Scientist: An arginine on a target loop stands out at this site, surrounded by side chains from a nanobody. The target is the PH domain of the Caenorhabditis elegans serine/threonine-protein kinase akt-2.

Target sequence: DIVIESWLHKKGEHIRNWRPRYFILFRDGTLLGFRSKPKEDQPLPEPLNNFMIRDAATVCLDKPRPNMFIVRCLQWTTVIERTFYADSADFRQMWIEAIQAVSS

Starting nanobody: QVQLQESGGGLVQAGGSLRLSCAVSGITISSVITYWYRQAPGKQRELVAIILSSGVALYADSAKGRFTISRDNTKNTVYLQMDNLKPEDTAVYYCNAFRRRRSYWGQGTQVTVSS

Computed backbone of the complex, before any changes:
């Protein structure tokens, strides 16, 4: 049960460069990131990124790169913030709406 | 209650066209993400097209250039225009609406494309 999936570039948490990742957002709010697109006829590989989207705010930016968005989630006692850019404005809109659709 | 009802399926010759409709009640189509999926016998359900609440459309590779998803907010109905149909498009087509972790499915409509 997938909301959407696509390539995104994710900003690294320590080395703050852009890394391509294939992200899948599940309808239960699970967000998994992979080094490559998982094959449909095989079990999912070990993800590089594993988040739970429960309540999220998003902010759109177009600098320093076009089609950027930031996802902020309040988890228990910690605010988690992750920065992405999409391949197009349409794909960014898709991700914004998908994240909102899994938020309460 | 939210209900989705697909219509417009049928038998068509290869190269032909069909327009599928998904009539929605109980929820406003401009507040949901709406999908068209299809499932051929013995195969897994596959995504065909998405229309976002904003009206932005996205397509699977198999549909690009041949299929168009659209909607009419006044009729609360989502459409799938299918052109240049091929036998491999034969499947049951389902519409699906998603909002706030709730998913709503139609019953499906059969599309059969003969060679």
């Amino acid at each position: 049960d997938i909301v959407i999936e696509s390539w995104l570039h994710k900003k690294g948490e320590h080395i703050r460069n852009w890394r391509p990742r294939y992200f899948i957002l599940f309808r239960d709010g699970t967000l998994l990131g992979f080094r490559s697109k998982p094959k449909e006829d095989q079990p999912l590989p070990e993800p590089l990124n594993n988040f739970m989207i429960r309540d999220a705010a998003t902010v759109c930016l177009d600098k320093p790169r076009p089609n950027m968005f930031i996802v902020r989630c309040l988890q228990w006692t910690t605010v988690i913030e992750r920065t992405f850019y999409a391949d197009s404005a349409d794909f960014r809109q898709m991700w914004i709406e998908a994240i909102q659709a899994v938020s309460s | 209650q939210v209900q989705l009802q697909e219509s417009g399926g049928g038998l068509v010759q290869a190269g032909g066209s069909l327009r599928l409709s998904c009539a929605v009640s109980g929820i406003t189509i401009s507040s949901v993400i709406t999908y068209w999926y299809r499932q051929a016998p013995g195969k897994q359900r596959e995504l065909v097209a998405i229309i976002l609440s904003s009206g932005v459309a996205l397509y699977a590779d198999s549909a690009k250039g041949r299929f168009t998803i659209s909607r009419d907010n006044t009729k609360n109905t989502v459409y799938l225009q299918m052109d240049n149909l091929k036998p491999e498009d034969t499947a049951v087509y389902y519409c699906n609406a998603f909002r706030r972790r709730r998913s709503y499915w139609g019953q499906g409509t059969q599309v059969t494309v003969s060679s």

How do the two meet?

Colleague: All structures and outcomes here come from computation, with nothing measured by experiment, and numbering runs sequentially along each chain, without an antibody scheme. That arginine is target R27. It hydrogen-bonds to binder Y37, N96 and S103, while binder F98 rests against it. Nearby, binder Y35 meets target V3, and binder R45 forms a salt bridge with target D1. CDR2 lies along the target helix carrying M94 and E97, and CDR3 reaches the end of that helix.

Scientist: The starting design is our incumbent, the one to beat. What happens with L52T in CDR2 and S103D in CDR3?

Colleague: Computed binding goes up, and this mutant becomes the incumbent. Binder D103 turns the serine's hydrogen bond with target R27 into a salt bridge. Binder L52 touches target Q93, M94 and E97, whereas the smaller threonine keeps only M94. Binder Y35 also settles against target R27, and binder L58 against target F91. Charge pairing and a less crowded helix face are both plausible reasons, but neither substitution is tested alone.

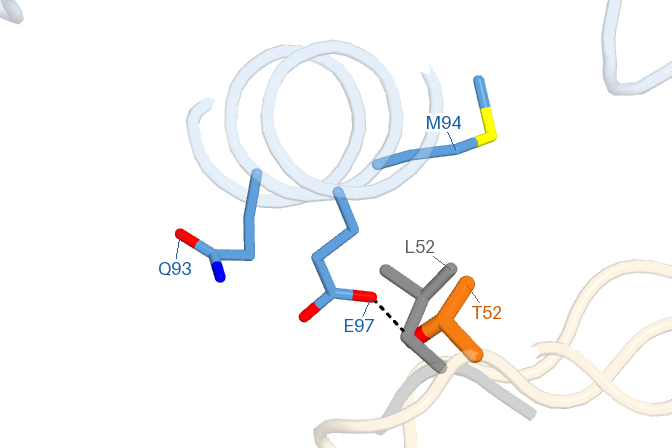
Binder L52T is shown beside target Q93, M94 and E97, with the old side chain gray, the new one orange and target residues blue. In every panel, a dashed line is a polar contact in that particular model; some don't hold up in repeat predictions, and the text doesn't count them.

Scientist: What about T52L together with R100G in CDR3?

Colleague: That is a large predicted loss. The leucine regains target Q93 and E97, but binder Y35 stops packing against target V3, and binder L58 leaves target F91. New contacts from binder R101 to target D28 and binder D103 to target R27 do not compensate. G100 keeps the backbone hydrogen bond with target A101. Leucine's bulk, glycine's flexibility or both could be responsible.

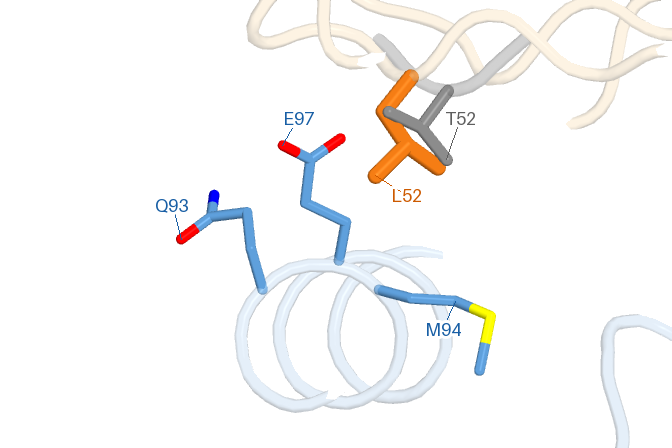
Binder T52L is shown with target Q93, M94 and E97.

Scientist: And R100S alone?

Colleague: Computed binding is about unchanged, so the incumbent stays. Arginine and serine make the same backbone-to-backbone hydrogen bond with target A101, which suggests that the long, charged side chain adds little here.

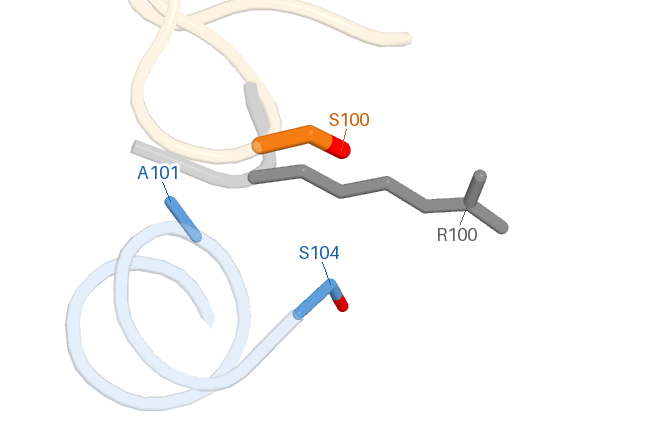
Binder R100S is shown near target A101 and S104.

Scientist: How does T52R fare?

Colleague: Computed binding drops sharply. Binder T52 sits against target M94, but the mutant has no reliable pose, so its contacts are unknown. A long, charged side chain probably cannot fit so close to the helix, even with the acidic target E97 nearby.

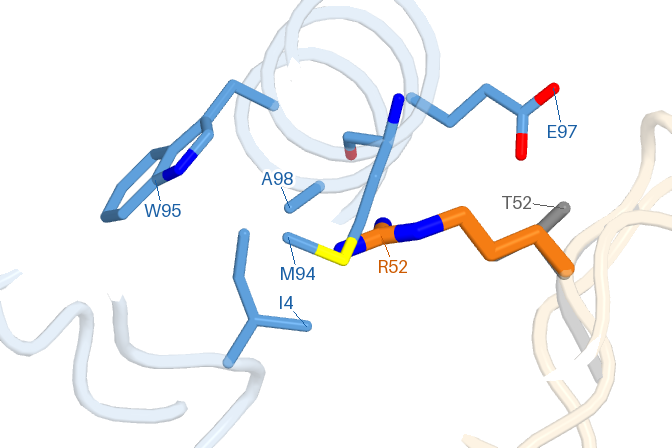
Binder T52R is overlaid on the incumbent's pose among target I4, M94, W95, E97 and A98.

Scientist: Suppose S54I in CDR2 comes with F98Y in CDR3.

Colleague: The pair gives a large predicted loss. In the incumbent, binder S54 hydrogen-bonds to target E97 through both backbone and side chain, and binder F98 nestles among target V3, R27, A101 and V102. The mutant cannot be placed with confidence. Isoleucine removes a hydroxyl from a polar contact, while tyrosine brings one into a largely nonpolar patch, and either could be costly.

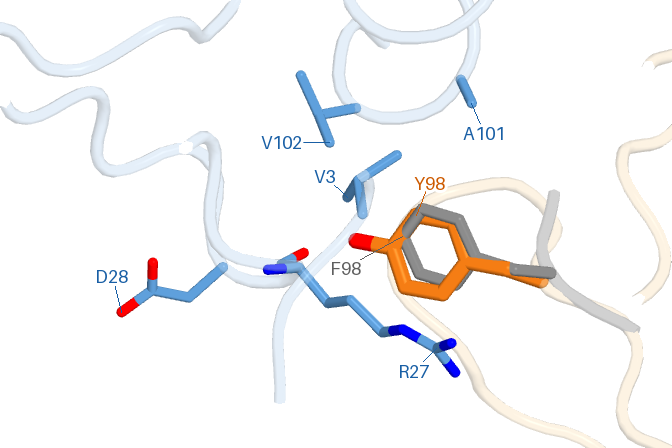
Binder F98Y is overlaid on the incumbent's pose with target V3, R27, D28, A101 and V102.

Scientist: What do I33L in CDR1 and F98L do together?

Colleague: They send computed binding far down. Binder I33 only grazes target V3, A98 and A101, whereas F98 is well embedded. Losing the broad aromatic ring is therefore the more obvious suspect, but the mutant has no trustworthy structure, and the two effects cannot be separated.

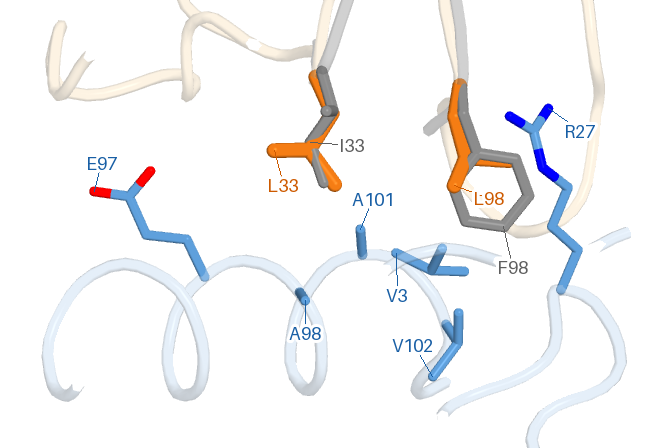
Binder F98L and I33L are shown with target V3, R27, E97, A98, A101 and V102.

Scientist: And I33K with R101I in CDR3?

Colleague: The predicted loss is large. Binder R101 hydrogen-bonds to the backbone of target D28, I53 and V102, lies against V102, and pairs its own backbone with target A101. Isoleucine's side chain cannot donate hydrogen bonds, and K33 would bring a charge near nonpolar target residues. Both explanations are inferences, since the mutant's placement is uncertain.

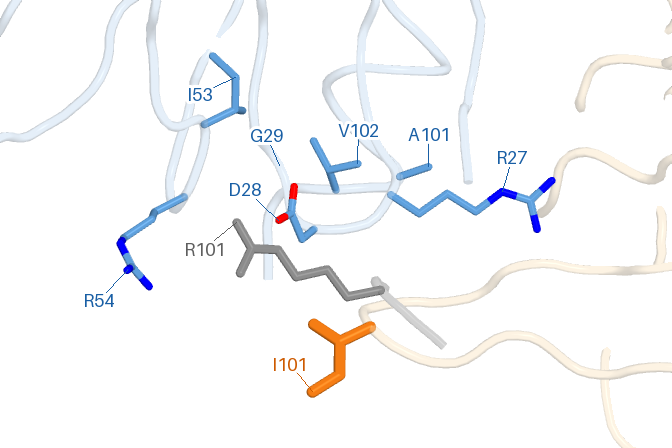
Binder R101I is overlaid on the incumbent's pose near target D28, I53, R54, A101 and V102.

Scientist: How about Y35L in CDR1 with D103Q?

Colleague: Computed binding falls steeply. Binder Y35 hydrogen-bonds to the backbone of target V3 and leans on V3 and R27, while binder D103 pairs with R27's charge. No dependable pose emerges for the mutant. Leucine lacks the ring and hydroxyl, and glutamine lacks the charge, so both may weaken this part of the interface.

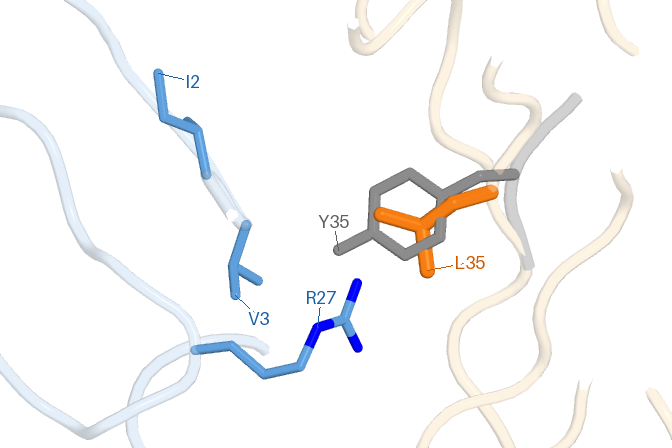
Binder Y35L is shown with target I2, V3 and R27.

Scientist: What does F98P do?

Colleague: It brings a large predicted loss, with no convincing model of the complex. Proline probably cannot span the patch that phenylalanine covers between target V3, R27, A101 and V102, and it may also distort the CDR3 backbone. Here a change at position 98 is enough on its own.

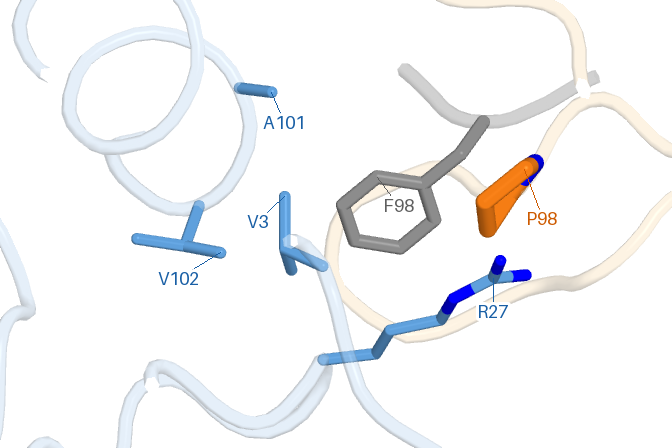
Binder F98P is overlaid on the incumbent's pose with target V3, R27, A101 and V102.

Scientist: And L58N in CDR2?

Colleague: That is a predicted gain, and the new incumbent carries N58 alongside T52 and D103. Asparagine touches target F91 and M94 just as leucine does. Elsewhere, binder V56 picks up target Q93, and binder D103 now packs against target R27. A small settling of the interface may be involved, but the contacts at position 58 do not explain the gain.

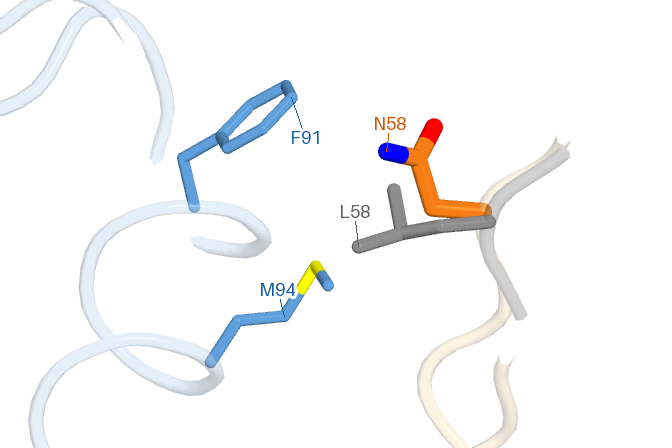
Binder L58N is shown beside target F91 and M94.

Scientist: What comes of V56P in CDR2 with R100S?

Colleague: Computed binding holds about level, and neither substitution is kept. Proline covers target D90, Q93 and M94 as valine does, and S100 preserves the backbone bond to target A101. A compact nonpolar residue of either shape seems to serve at binder position 56.

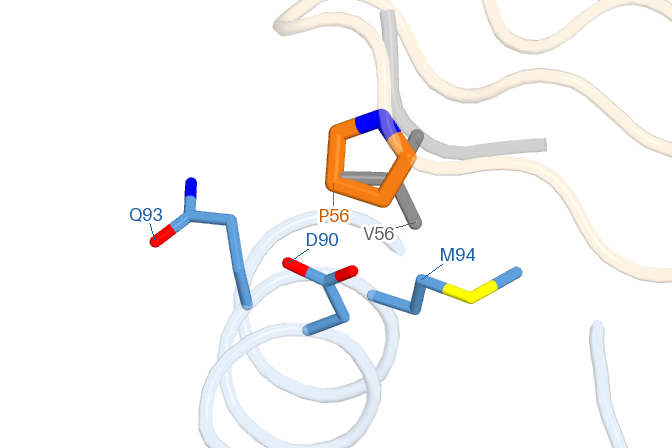
Binder V56P is shown with target D90, Q93 and M94.

Scientist: How does Y35I fare?

Colleague: Computed binding goes down a long way, and the mutant's pose is unresolved. Isoleucine cannot reproduce tyrosine's hydrogen bond to the backbone of target V3, and its branched shape is unlike the flat ring lying against V3 and R27. Hydrophobicity alone appears insufficient.

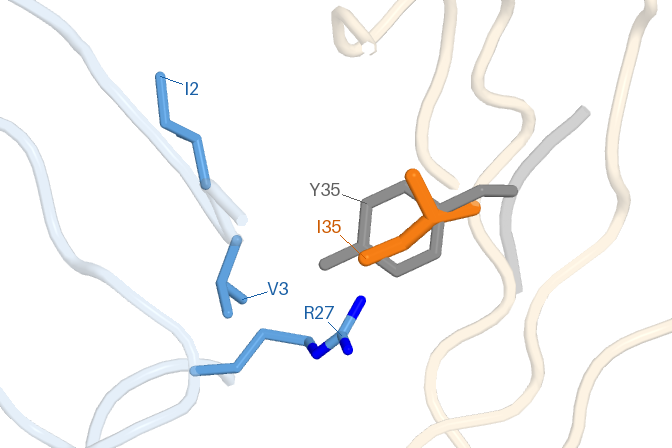
Binder Y35I is shown with target I2, V3 and R27.

Scientist: What about S54N?

Colleague: A large predicted loss follows. Like serine, asparagine hydrogen-bonds to target E97 through backbone and side chain, and it also packs against that glutamate, while binder V56 loses target Q93. The extra bulk may nudge CDR2 out of position, though such modest contact changes hardly account for the size of the loss.

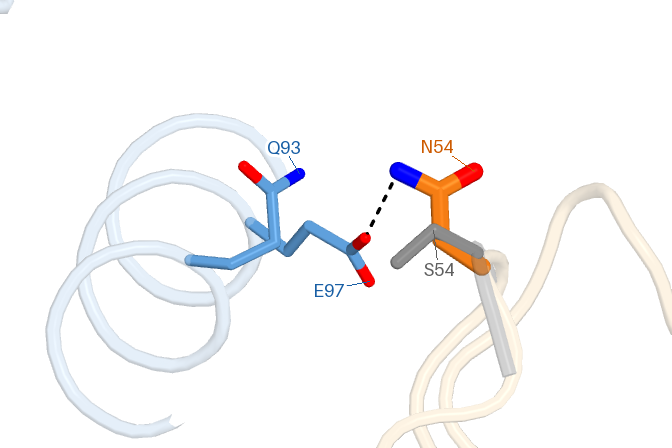
Binder S54N is shown beside target Q93 and E97.

Scientist: And I50L in CDR2 combined with F98P?

Colleague: Computed binding is far lower. In the incumbent, binder I50 touches target M94 and binder F98 fills the patch beside target R27, but the mutant gives no credible arrangement to compare. F98P already causes a large predicted loss alone, so this says little about I50L.

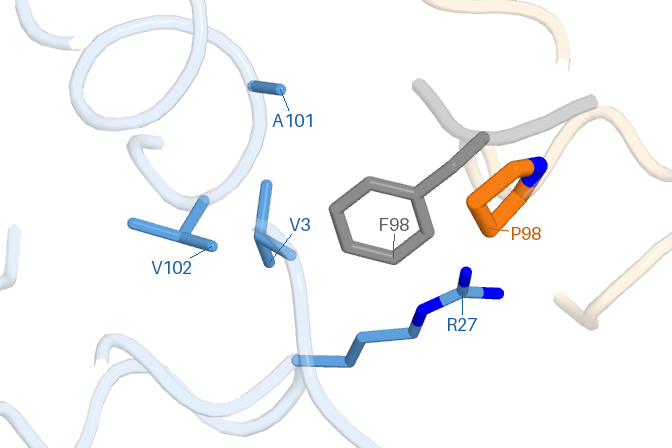
Binder F98P is overlaid on the incumbent's pose among target V3, R27, A101 and V102.

Scientist: What happens with F98W?

Colleague: Computed binding goes down. Tryptophan keeps target V3, R27 and A101 but loses V102. Hydrogen bonds from binder Y37, S53 and R100 to target R27, E97 and A101, respectively, disappear. Binder Y35 gains a bond to the backbone of target I2, binder I50 meets target I4, and binder E46 approaches the like-charged target E40. Such scattered changes suggest that the larger ring shifts the whole nanobody.

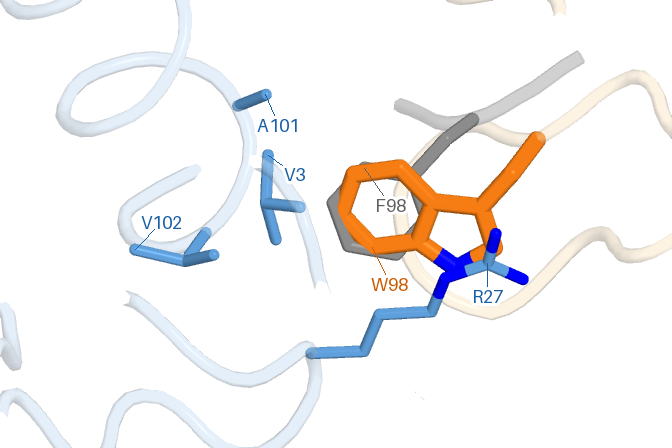
Binder F98W is shown with target V3, R27, A101 and V102.

Scientist: And Y35R?

Colleague: The result is a large predicted loss. Arginine bonds to the backbone of target I2, giving up tyrosine's contacts with V3 and R27. Target R27 also loses its hydrogen bonds to binder Y37 and N96 and its packing with D103, although binder I33 gains target A98. Another positive charge so near R27 plausibly disrupts the network around it.

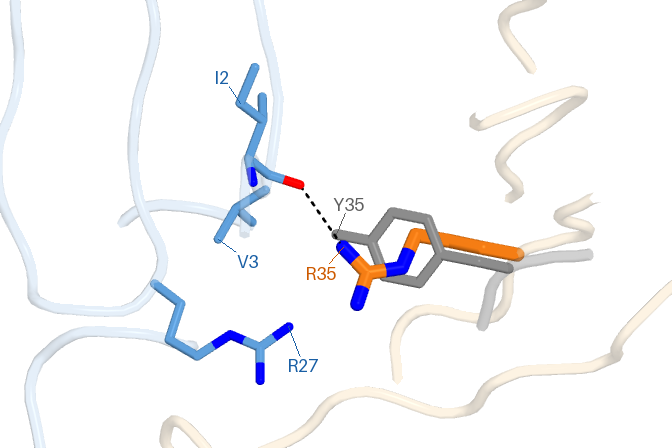
Binder Y35R is shown with target I2, V3 and R27.

Scientist: What does S53G in CDR2 do?

Colleague: Computed binding rises, and the mutant becomes the incumbent. Glycine gives up serine's side-chain hydrogen bond to target E97 but keeps the backbone one, and binder I33 comes to rest against target A98. Its small size or backbone freedom may let the loop sit more comfortably on the helix, outweighing the lost bond.

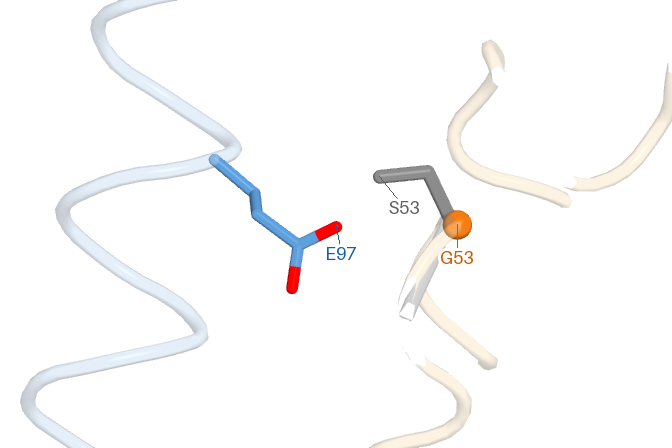
Binder S53G is shown beside target E97.

Scientist: Which design comes out best overall?

Colleague: The one carrying L52T, S53G, L58N and S103D. It shows a large predicted gain over the start and has a confidently modelled interface, in which binder T52 both touches and hydrogen-bonds to target E97 while keeping M94.

Final nanobody: QVQLQESGGGLVQAGGSLRLSCAVSGITISSVITYWYRQAPGKQRELVAIITGSGVANYADSAKGRFTISRDNTKNTVYLQMDNLKPEDTAVYYCNAFRRRRDYWGQGTQVTVSS

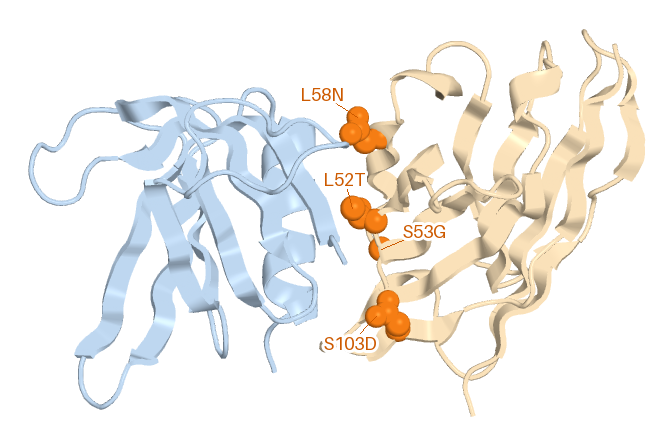
The whole final complex is shown with the target pale blue, the binder pale orange and side chains that differ from the start as orange spheres.

Scientist: So what does this target want from a binder?

Colleague: Around target R27 and V3, the predictions favor binder Y35, with both ring and hydroxyl, and F98, whose size seems to match the neighboring patch. Binder Y37, N96 and an acidic D103 supply polar partners for R27, and binder R101 ties into the target backbone, though the evidence for D103 and R101 comes from paired substitutions.

Along target M94 and E97, they favor small CDR2 residues that can hydrogen-bond to the glutamate, namely T52, G53 and S54, with N58 beside target F91. Binder position 56 tolerates proline, and position 100 tolerates serine. They argue against bulkier residues at binder positions 52 and 54, aliphatic or positive side chains at 35, and proline or a larger ring at 98.